Interviewer: The target is the Activator of Hsp90 ATPase-like protein from Stackebrandtia endophytica: MTRPARHYGTFQPEEAVKPLELVSPRPGILEVRTVWRNQTTTMVTITDPDVHIDIQWADGWADNPASWRYAITNAALHLYRQGEVRICDG

The starting binder is a nanobody, numbered sequentially along its chain: EVQLQESGGGLVQAGGSLRLSCAASGSLSSFNVMGWYRQAPGKQREVVAVIFSGGITNYVDSVKGRFTISRDNAKNTVYLQMNSLKPEDTAVYYCNVGNIFDPDEEEWGKGTLVTVSS

The predicted pose of the binder on its target:
């Protein structure tokens, strides 16, 4: 039996960009997800955000400049720490 | 090809405020990440603030609560409101735009000097 995924917010794009969403599929795991080629994909996984912050970028997405990657993960952690959660099936 | 022009820098006393503007020569619609960076003498360039096209922002800890990044899509302009300025904020400030789905699609401004006196 699988717990429902927790949504902590979205990086909603304007018309010309892809959305970014922060989801917690289970305790201790955060995923930043986007829609790429009409499919939801995970860009980066953050493990143990309350203890040790372990960040693992998916292949391809790790090629972005470090400053953008850092901004994405910091924004994700900021949303997580705000504690706002949207429940959806997932 | 888009060119970025910063303005609004200058000399200001500690505790003061400045608003930086970054005007684009064309549409920013293909860019989904925009930001401000700074470089103090003898230091490497560091991120100050980033805004995604969806409105989510991120700031370096030293400026949180003091600086605000924003954008005006109709004017193709990105702003940095800088309040409660400190001497440690002295640097050349650069505007940057990019695309996380195509990282080679990145443009930088020429920079604007901000000097904060004690």
């Amino acid at each position: 039996m699988t717990r429902p995924a927790r949504h902590y917010g979205t990086f909603q794009p304007e018309e010309a960009v892809k959305p970014l969403e922060l989801v917690s599929p289970r305790p201790g795991i955060l995923e930043v997800r986007t829609v790429w080629r009409n499919q939801t994909t995970t860009m980066v996984t953050i493990t143990d955000p309350d203890v040790h912050i372990d960040i693992q970028w998916a292949d391809g997405w790790a090629d972005n400049p470090a400053s953008w990657r850092y901004a994405i993960t910091n924004a994700a952690l900021h949303l997580y720490r705000q504690g706002e959660v949207r429940i959806c099936d997932g | 090809e888009v060119q970025l022009q910063e303005s609004g820098g200058g000399l200001v006393q500690a505790g003061g405020s400045l608003r930086l503007s970054c005007a684009a020569s064309g549409s920013l619609s293909s860019f989904n990440v925009m930001g401000w960076y700074r470089q103090a003498p003898g230091k490497q360039r560091e991120v100050v603030a980033v805004i995604f096209s969806g409105g989510i922002t991120n700031y370096v800890d030293s400026v949180k609560g003091r600086f605000t990044i924003s954008r005006d899509n109709a004017k193709n302009t990105v702003y940095l409101q800088m309040n409660s300025l400190k001497p440690e904020d002295t640097a050349v400030y650069y505007c940057n735009v990019g695309n996380i789905f195509d990282p080679d699609e990145e443009e930088w401004g020429k920079g604007t000097l901000v000097t904060v006196s004690s």

Designer: All structures and binding changes here come from a computational model of the interface, and none is measured.

Interviewer: Tell me plainly whether G54W, in the binder's CDR2, helps or harms binding.

Designer: It helps, the model predicts. Gly54 only grazes the target's Phe11, Gln12 and Pro13, whereas tryptophan rests against Phe11 and Leu20. Its broad ring probably covers hydrophobic surface that glycine leaves open. Nearby, binder Phe52, Ile56 and Asn58 gain contacts with target Trp68, Ala75 and Tyr70, respectively. This variant becomes the incumbent, the design to beat.

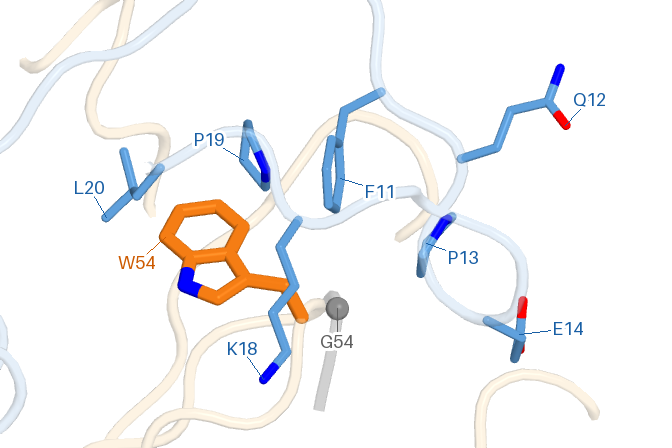
G54W near target Phe11, Pro13 and Leu20, with the old side chain gray, the new one orange and target residues blue. Here and below, any dashes link polar atoms that lie close in one sampled model; a bond that most other predictions lack is treated as absent in the text.

Interviewer: True or false: compared with the incumbent, D102P in CDR3 changes binding very little.

Designer: False; predicted binding deteriorates sharply. Asp102 has no stable contact to lose, yet with proline the model cannot place the binder reliably. Proline restricts the backbone, so it may disturb the loop's shape. We keep the incumbent.

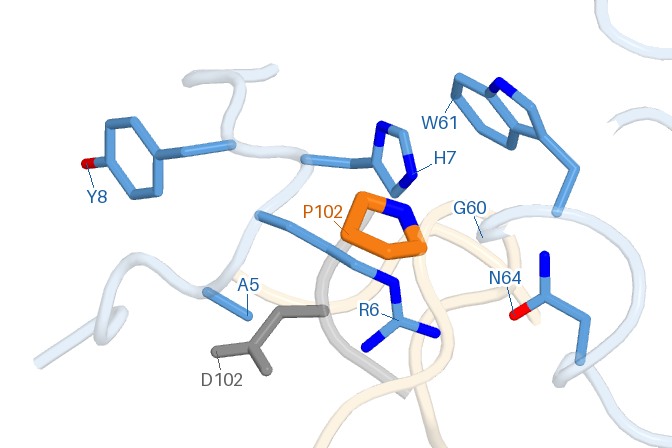
D102P laid onto the earlier pose, near target Gly60, Trp61 and Asn64.

Interviewer: Is binding better after W54S and I100L together, or not?

Designer: Not. It's predicted to be worse, so both are dropped. Ser54 loses the tryptophan's contacts with target Phe11 and Leu20. In CDR3, Leu100 keeps isoleucine's backbone hydrogen bond to target Asn64 and its contact with Trp68, and adds Ile72. I suspect the missing ring, but this variant cannot separate the two mutations.

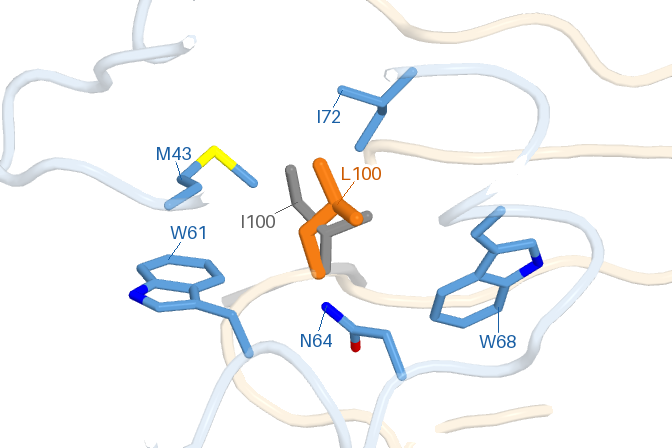
I100L among target Trp61, Asn64, Trp68 and Ile72.

Interviewer: Does G98S, in CDR3, weaken the interaction?

Designer: Yes, the predicted interaction weakens greatly, and no dependable pose emerges. Gly98 just brushes target Trp68. There may be no room for a side chain, or the loop may need a backbone bend that glycine makes easily. Glycine stays.

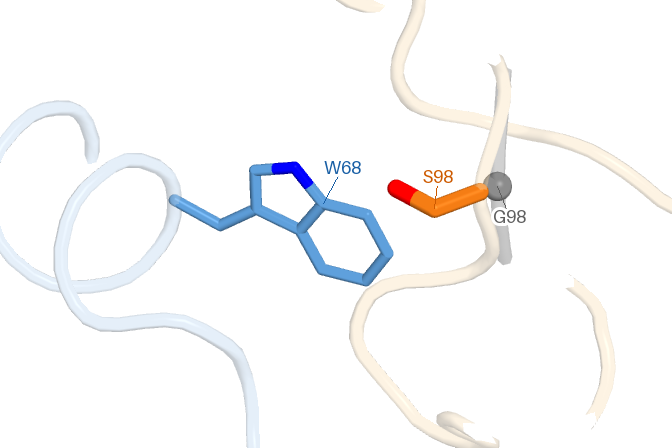
G98S laid onto the earlier pose, beside target Trp68.

Interviewer: Does N32I, in CDR1, help or harm?

Designer: It harms predicted binding badly and leaves the docking uncertain, so it is discarded. Asn32 has no lasting contact with the target, so contacts don't explain this. Its polar amide might support the binder's own loops.

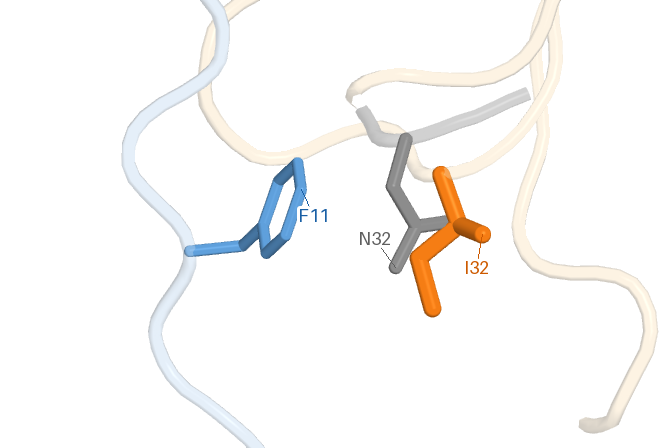
N32I laid onto the earlier pose, near target Phe11.

Interviewer: True or false: F52L, in CDR2, makes very little difference.

Designer: False; computed binding improves. Phe52 lies against target Trp68, Ala71 and Ile72, while leucine keeps only Ile72. Its neighbors gain, though. Binder Ser53 forms a backbone-to-backbone hydrogen bond with target Glu14, Trp54 hydrogen-bonds to the backbone of target Lys18, and Ile56 reaches target Ala71. A smaller hydrophobic side chain seems to let the whole loop settle better. The incumbent now carries G54W and F52L.

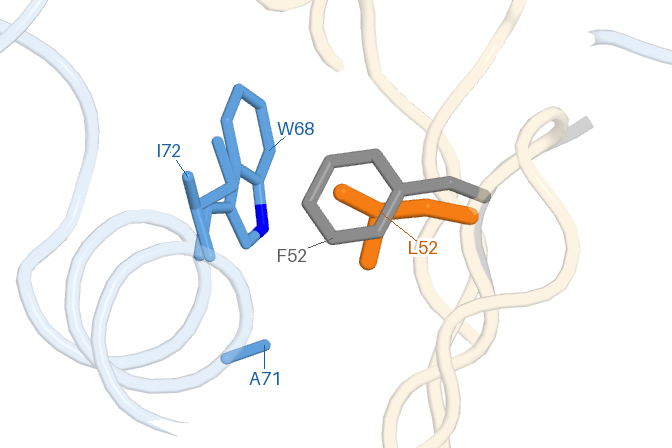
F52L facing target Trp68, Ala71 and Ile72.

Interviewer: On this new incumbent, is binding better after D102P?

Designer: No, it's again predicted to be far worse, with no trustworthy pose. Asp102 still has no firm hold on the target, so the trouble may be CDR3's shape, which the CDR2 change doesn't rescue. The incumbent stands.

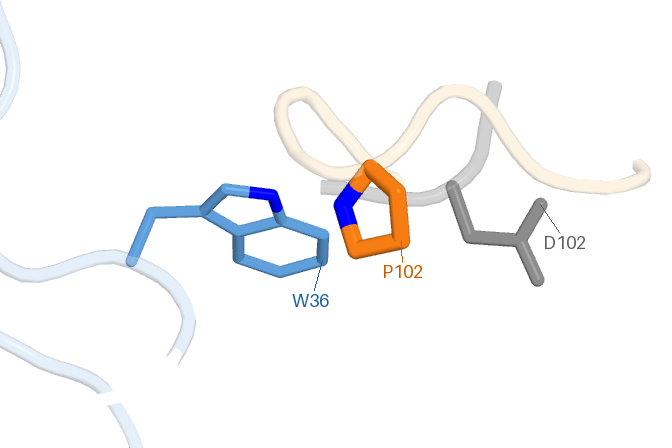
D102P laid onto the earlier pose, near target Trp36.

Interviewer: Does D104P, further along CDR3, weaken the interaction?

Designer: No, the modelled interaction is essentially unaffected. Neither aspartate nor proline stays in contact with the target. The position apparently tolerates losing its charge and some flexibility, but with no gain we keep the incumbent.

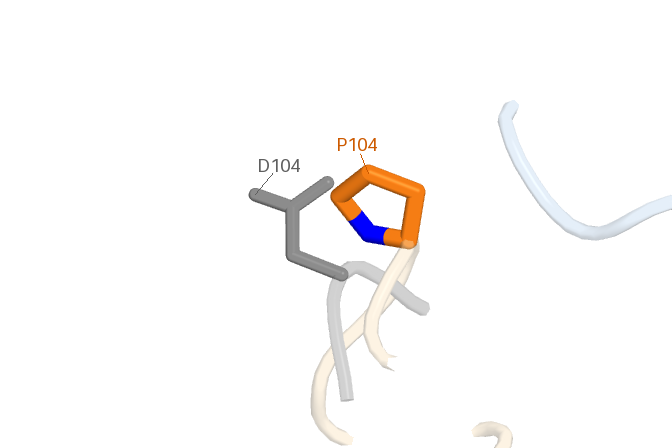
D104P, with no target residue close enough to be drawn.

Interviewer: What about L52P: help or harm?

Designer: Harm, and a lot of it in the prediction. Leu52 leans on target Ile72, and with proline the binder finds no convincing placement. Unlike leucine or phenylalanine, proline reaches only a short way and lacks a backbone NH, so it may both lose that contact and distort CDR2. Leucine stays.

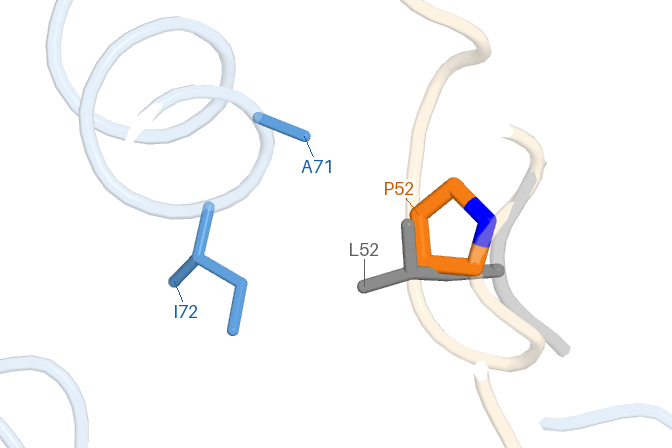
L52P laid onto the earlier pose, near target Ala71 and Ile72.

Interviewer: True or false: N99L with F101Y, both in CDR3, changes binding very little.

Designer: False; predicted binding falls steeply, and the pose becomes unreliable. Asn99 lightly touches target Asn64 and Trp68, while Phe101 nestles against target Trp36 and Trp61. Tyrosine's hydroxyl might fit poorly among those rings, or the loop might need its asparagine. I can't apportion the blame, and neither is kept.

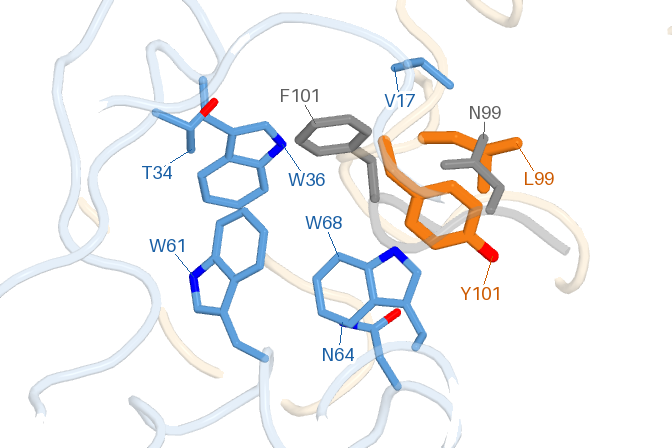
N99L and F101Y near target Trp36, Trp61, Asn64 and Trp68.

Interviewer: Is binding better after G98A, or not?

Designer: Not. It's computed to be much worse, without a settled pose. Alanine adds only a methyl group where glycine skims target Trp68. Since serine fails too, the likely problem is having any side chain here, polar or not. We keep glycine.

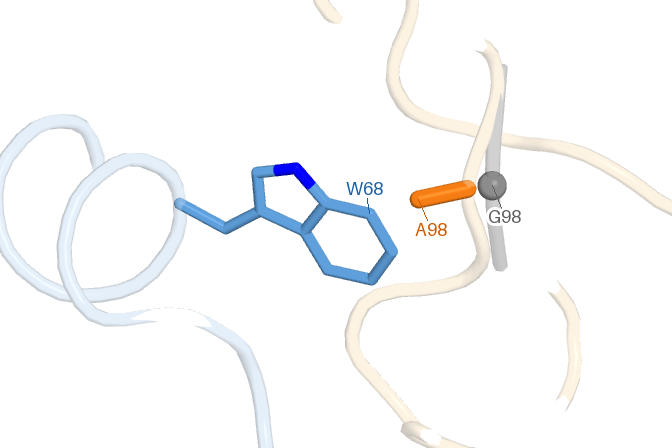
G98A laid onto the earlier pose, beside target Trp68.

Interviewer: Does F101P weaken the interaction?

Designer: Yes, severely, according to the model, which no longer docks the binder with confidence. Proline removes the aromatic ring that meets target Trp36 and Trp61, and it also constrains the backbone. Either could account for the loss, and Phe101 stays.

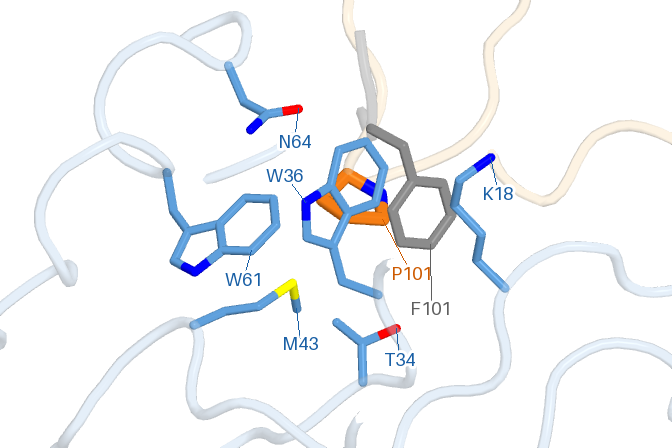
F101P near target Trp36 and Trp61.

Interviewer: Tell me whether D102P and D104P together help or harm.

Designer: They help, in the prediction. Where neither aspartate holds the target, Pro102 now sits against its Trp36, Gly60 and Trp61, and Pro104 against its Asp63 and Asn64. Binder Ile100 gains target Trp61, while binder Pro103 lets go of target Asn64.

On the same background, D102P alone is predicted to be very damaging and D104P alone neutral, so the gain belongs to the pair. Three consecutive prolines plausibly set the loop in a shape that fits, and proline rings pack well on tryptophan. Both join the incumbent.

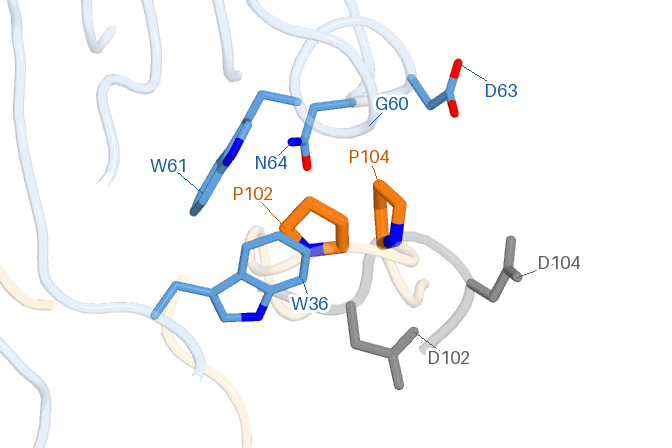
D102P and D104P, with the old binder laid onto the new pose, near target Trp36, Gly60, Trp61, Asp63 and Asn64.

Interviewer: True or false: N58L in CDR2 with E105D in CDR3 changes little.

Designer: False; modelled binding deteriorates greatly, and no credible pose remains. Asn58 lies along target Tyr70 and Ala71 and hydrogen-bonds to Asn74, a bond leucine's side chain cannot make. Glu105 only skims target Trp68, and aspartate is shorter. The lost bond is a plausible cause, but neither mutation is isolated. Both are dropped.

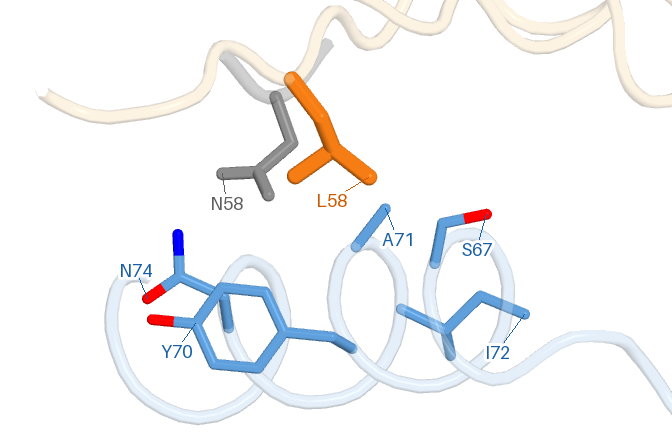
N58L laid onto the earlier pose, near target Tyr70, Ala71 and Asn74.

Interviewer: Is binding better after G98T with I100V?

Designer: No, it's predicted to be far worse, with the binder's position in doubt. Threonine puts a branched side chain where Gly98 passes target Trp68. Valine shortens Ile100, which contacts target Trp61, Asn64 and Trp68. The earlier results at 98 suggest threonine could be enough to do this, leaving valine's effect unknown. The incumbent holds.

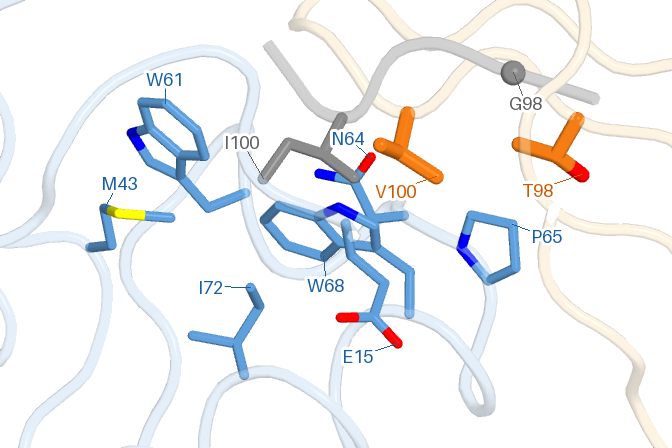
G98T and I100V near target Trp61, Asn64 and Trp68.

Interviewer: Does P102V weaken the interaction?

Designer: Yes, the computed interaction weakens sharply, and there is no reliable pose to inspect. Valine is nonpolar and near proline's size, so being hydrophobic seems insufficient beside target Trp36, Gly60 and Trp61. Proline's ring and backbone restraint probably matter, and it stays.

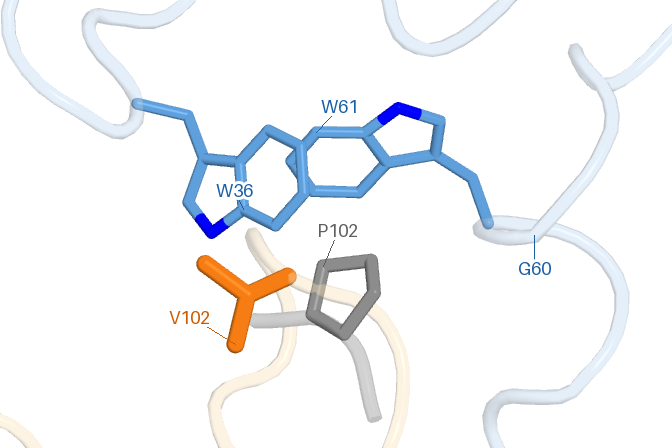
P102V near target Trp36, Gly60 and Trp61.

Interviewer: And does P102R help or harm?

Designer: It harms predicted binding, though less than valine. Arginine keeps none of proline's contacts. Binder Ile100 also loses target Trp61, and Pro104 loses target Asp63 and Asn64, while Pro103 regains Asn64. That resembles the loop before the paired prolines, suggesting Pro102 organizes its neighbors. We keep the incumbent.

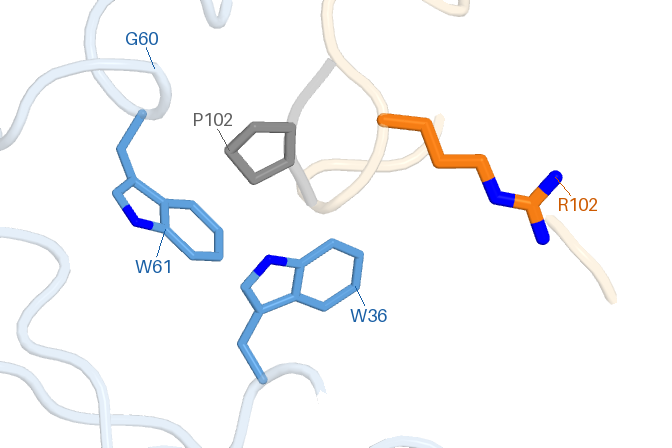
P102R near target Trp36, Gly60 and Trp61.

Interviewer: True or false: V33F, in CDR1, changes binding very little.

Designer: False; it's expected to deteriorate. Valine and phenylalanine both press on target Trp68, so the contacts offer no clear explanation. The larger ring may crowd a spot that valine already fills. Valine stays.

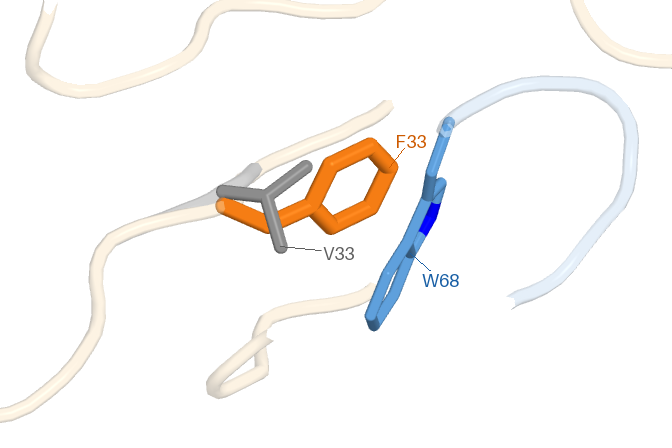
V33F against target Trp68.

Interviewer: Is binding better after I100L by itself, or not?

Designer: Not better; about unchanged in the model. Leucine keeps the contacts with target Trp61 and Trp68 and the backbone hydrogen bond to Asn64, though it no longer packs against Asn64. This makes W54S the likelier culprit in the earlier pairing, although the background differs. Isoleucine stays.

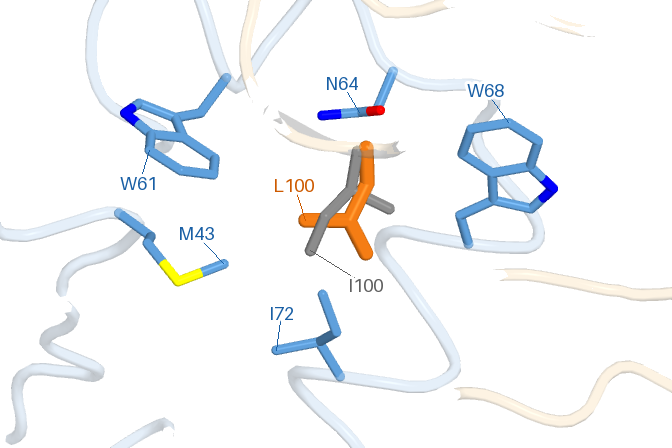
I100L among target Trp61, Asn64 and Trp68.

Interviewer: Which design comes out best overall?

Designer: The one carrying F52L, G54W, D102P and D104P. Its modelled interface is confident, and it is predicted to bind far better than the starting nanobody.

Its sequence is: EVQLQESGGGLVQAGGSLRLSCAASGSLSSFNVMGWYRQAPGKQREVVAVILSWGITNYVDSVKGRFTISRDNAKNTVYLQMNSLKPEDTAVYYCNVGNIFPPPEEEWGKGTLVTVSS

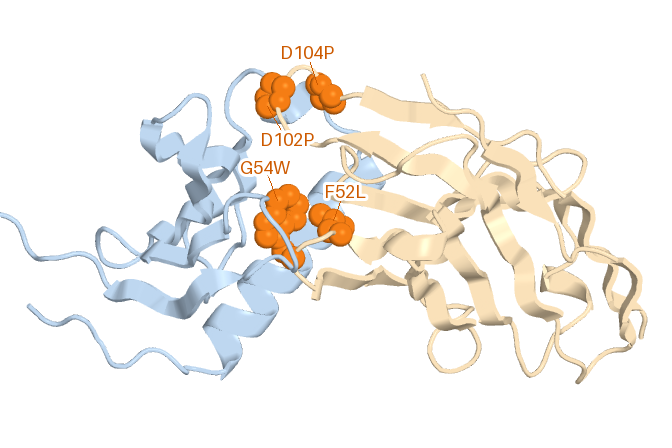
The whole final complex, with the target pale blue, the binder pale orange and side chains that differ from the start as orange spheres.

Interviewer: So what does this target want from a binder?

Designer: The predictions favor covering two hydrophobic patches and the helical surface between them. At one patch, a large aromatic at binder position 54 spreads over target Phe11, Pro13, Val17, Pro19 and Leu20 and hydrogen-bonds to the Lys18 backbone. At the other, target Trp36 and Trp61 take the binder's Phe101 and Pro102, with the latter favored only alongside Pro104. Isoleucine or leucine at binder position 100 bridges target Trp61 and Trp68 while its backbone bonds to Asn64.

Along the helix, modest hydrophobic side chains do best: binder Val33 on target Trp68 and Leu52 on target Ile72, with Ile56 beside Ala71 and Ala75. Binder Asn58 hydrogen-bonds to target Asn74, and framework Tyr37 to target Ser67 and Trp68. Binder Val47 and Glu106 also rest on Ser67 and Trp68, respectively, though they, Tyr37 and Ile56 are never varied.

In the binder, the predictions argue against replacing Gly98, and against phenylalanine at 33, isoleucine at 32, proline at 52 or 101, and valine or arginine at 102. They also favor judging CDR3 mutations in combination, since one that fails alone can succeed with the right neighbor.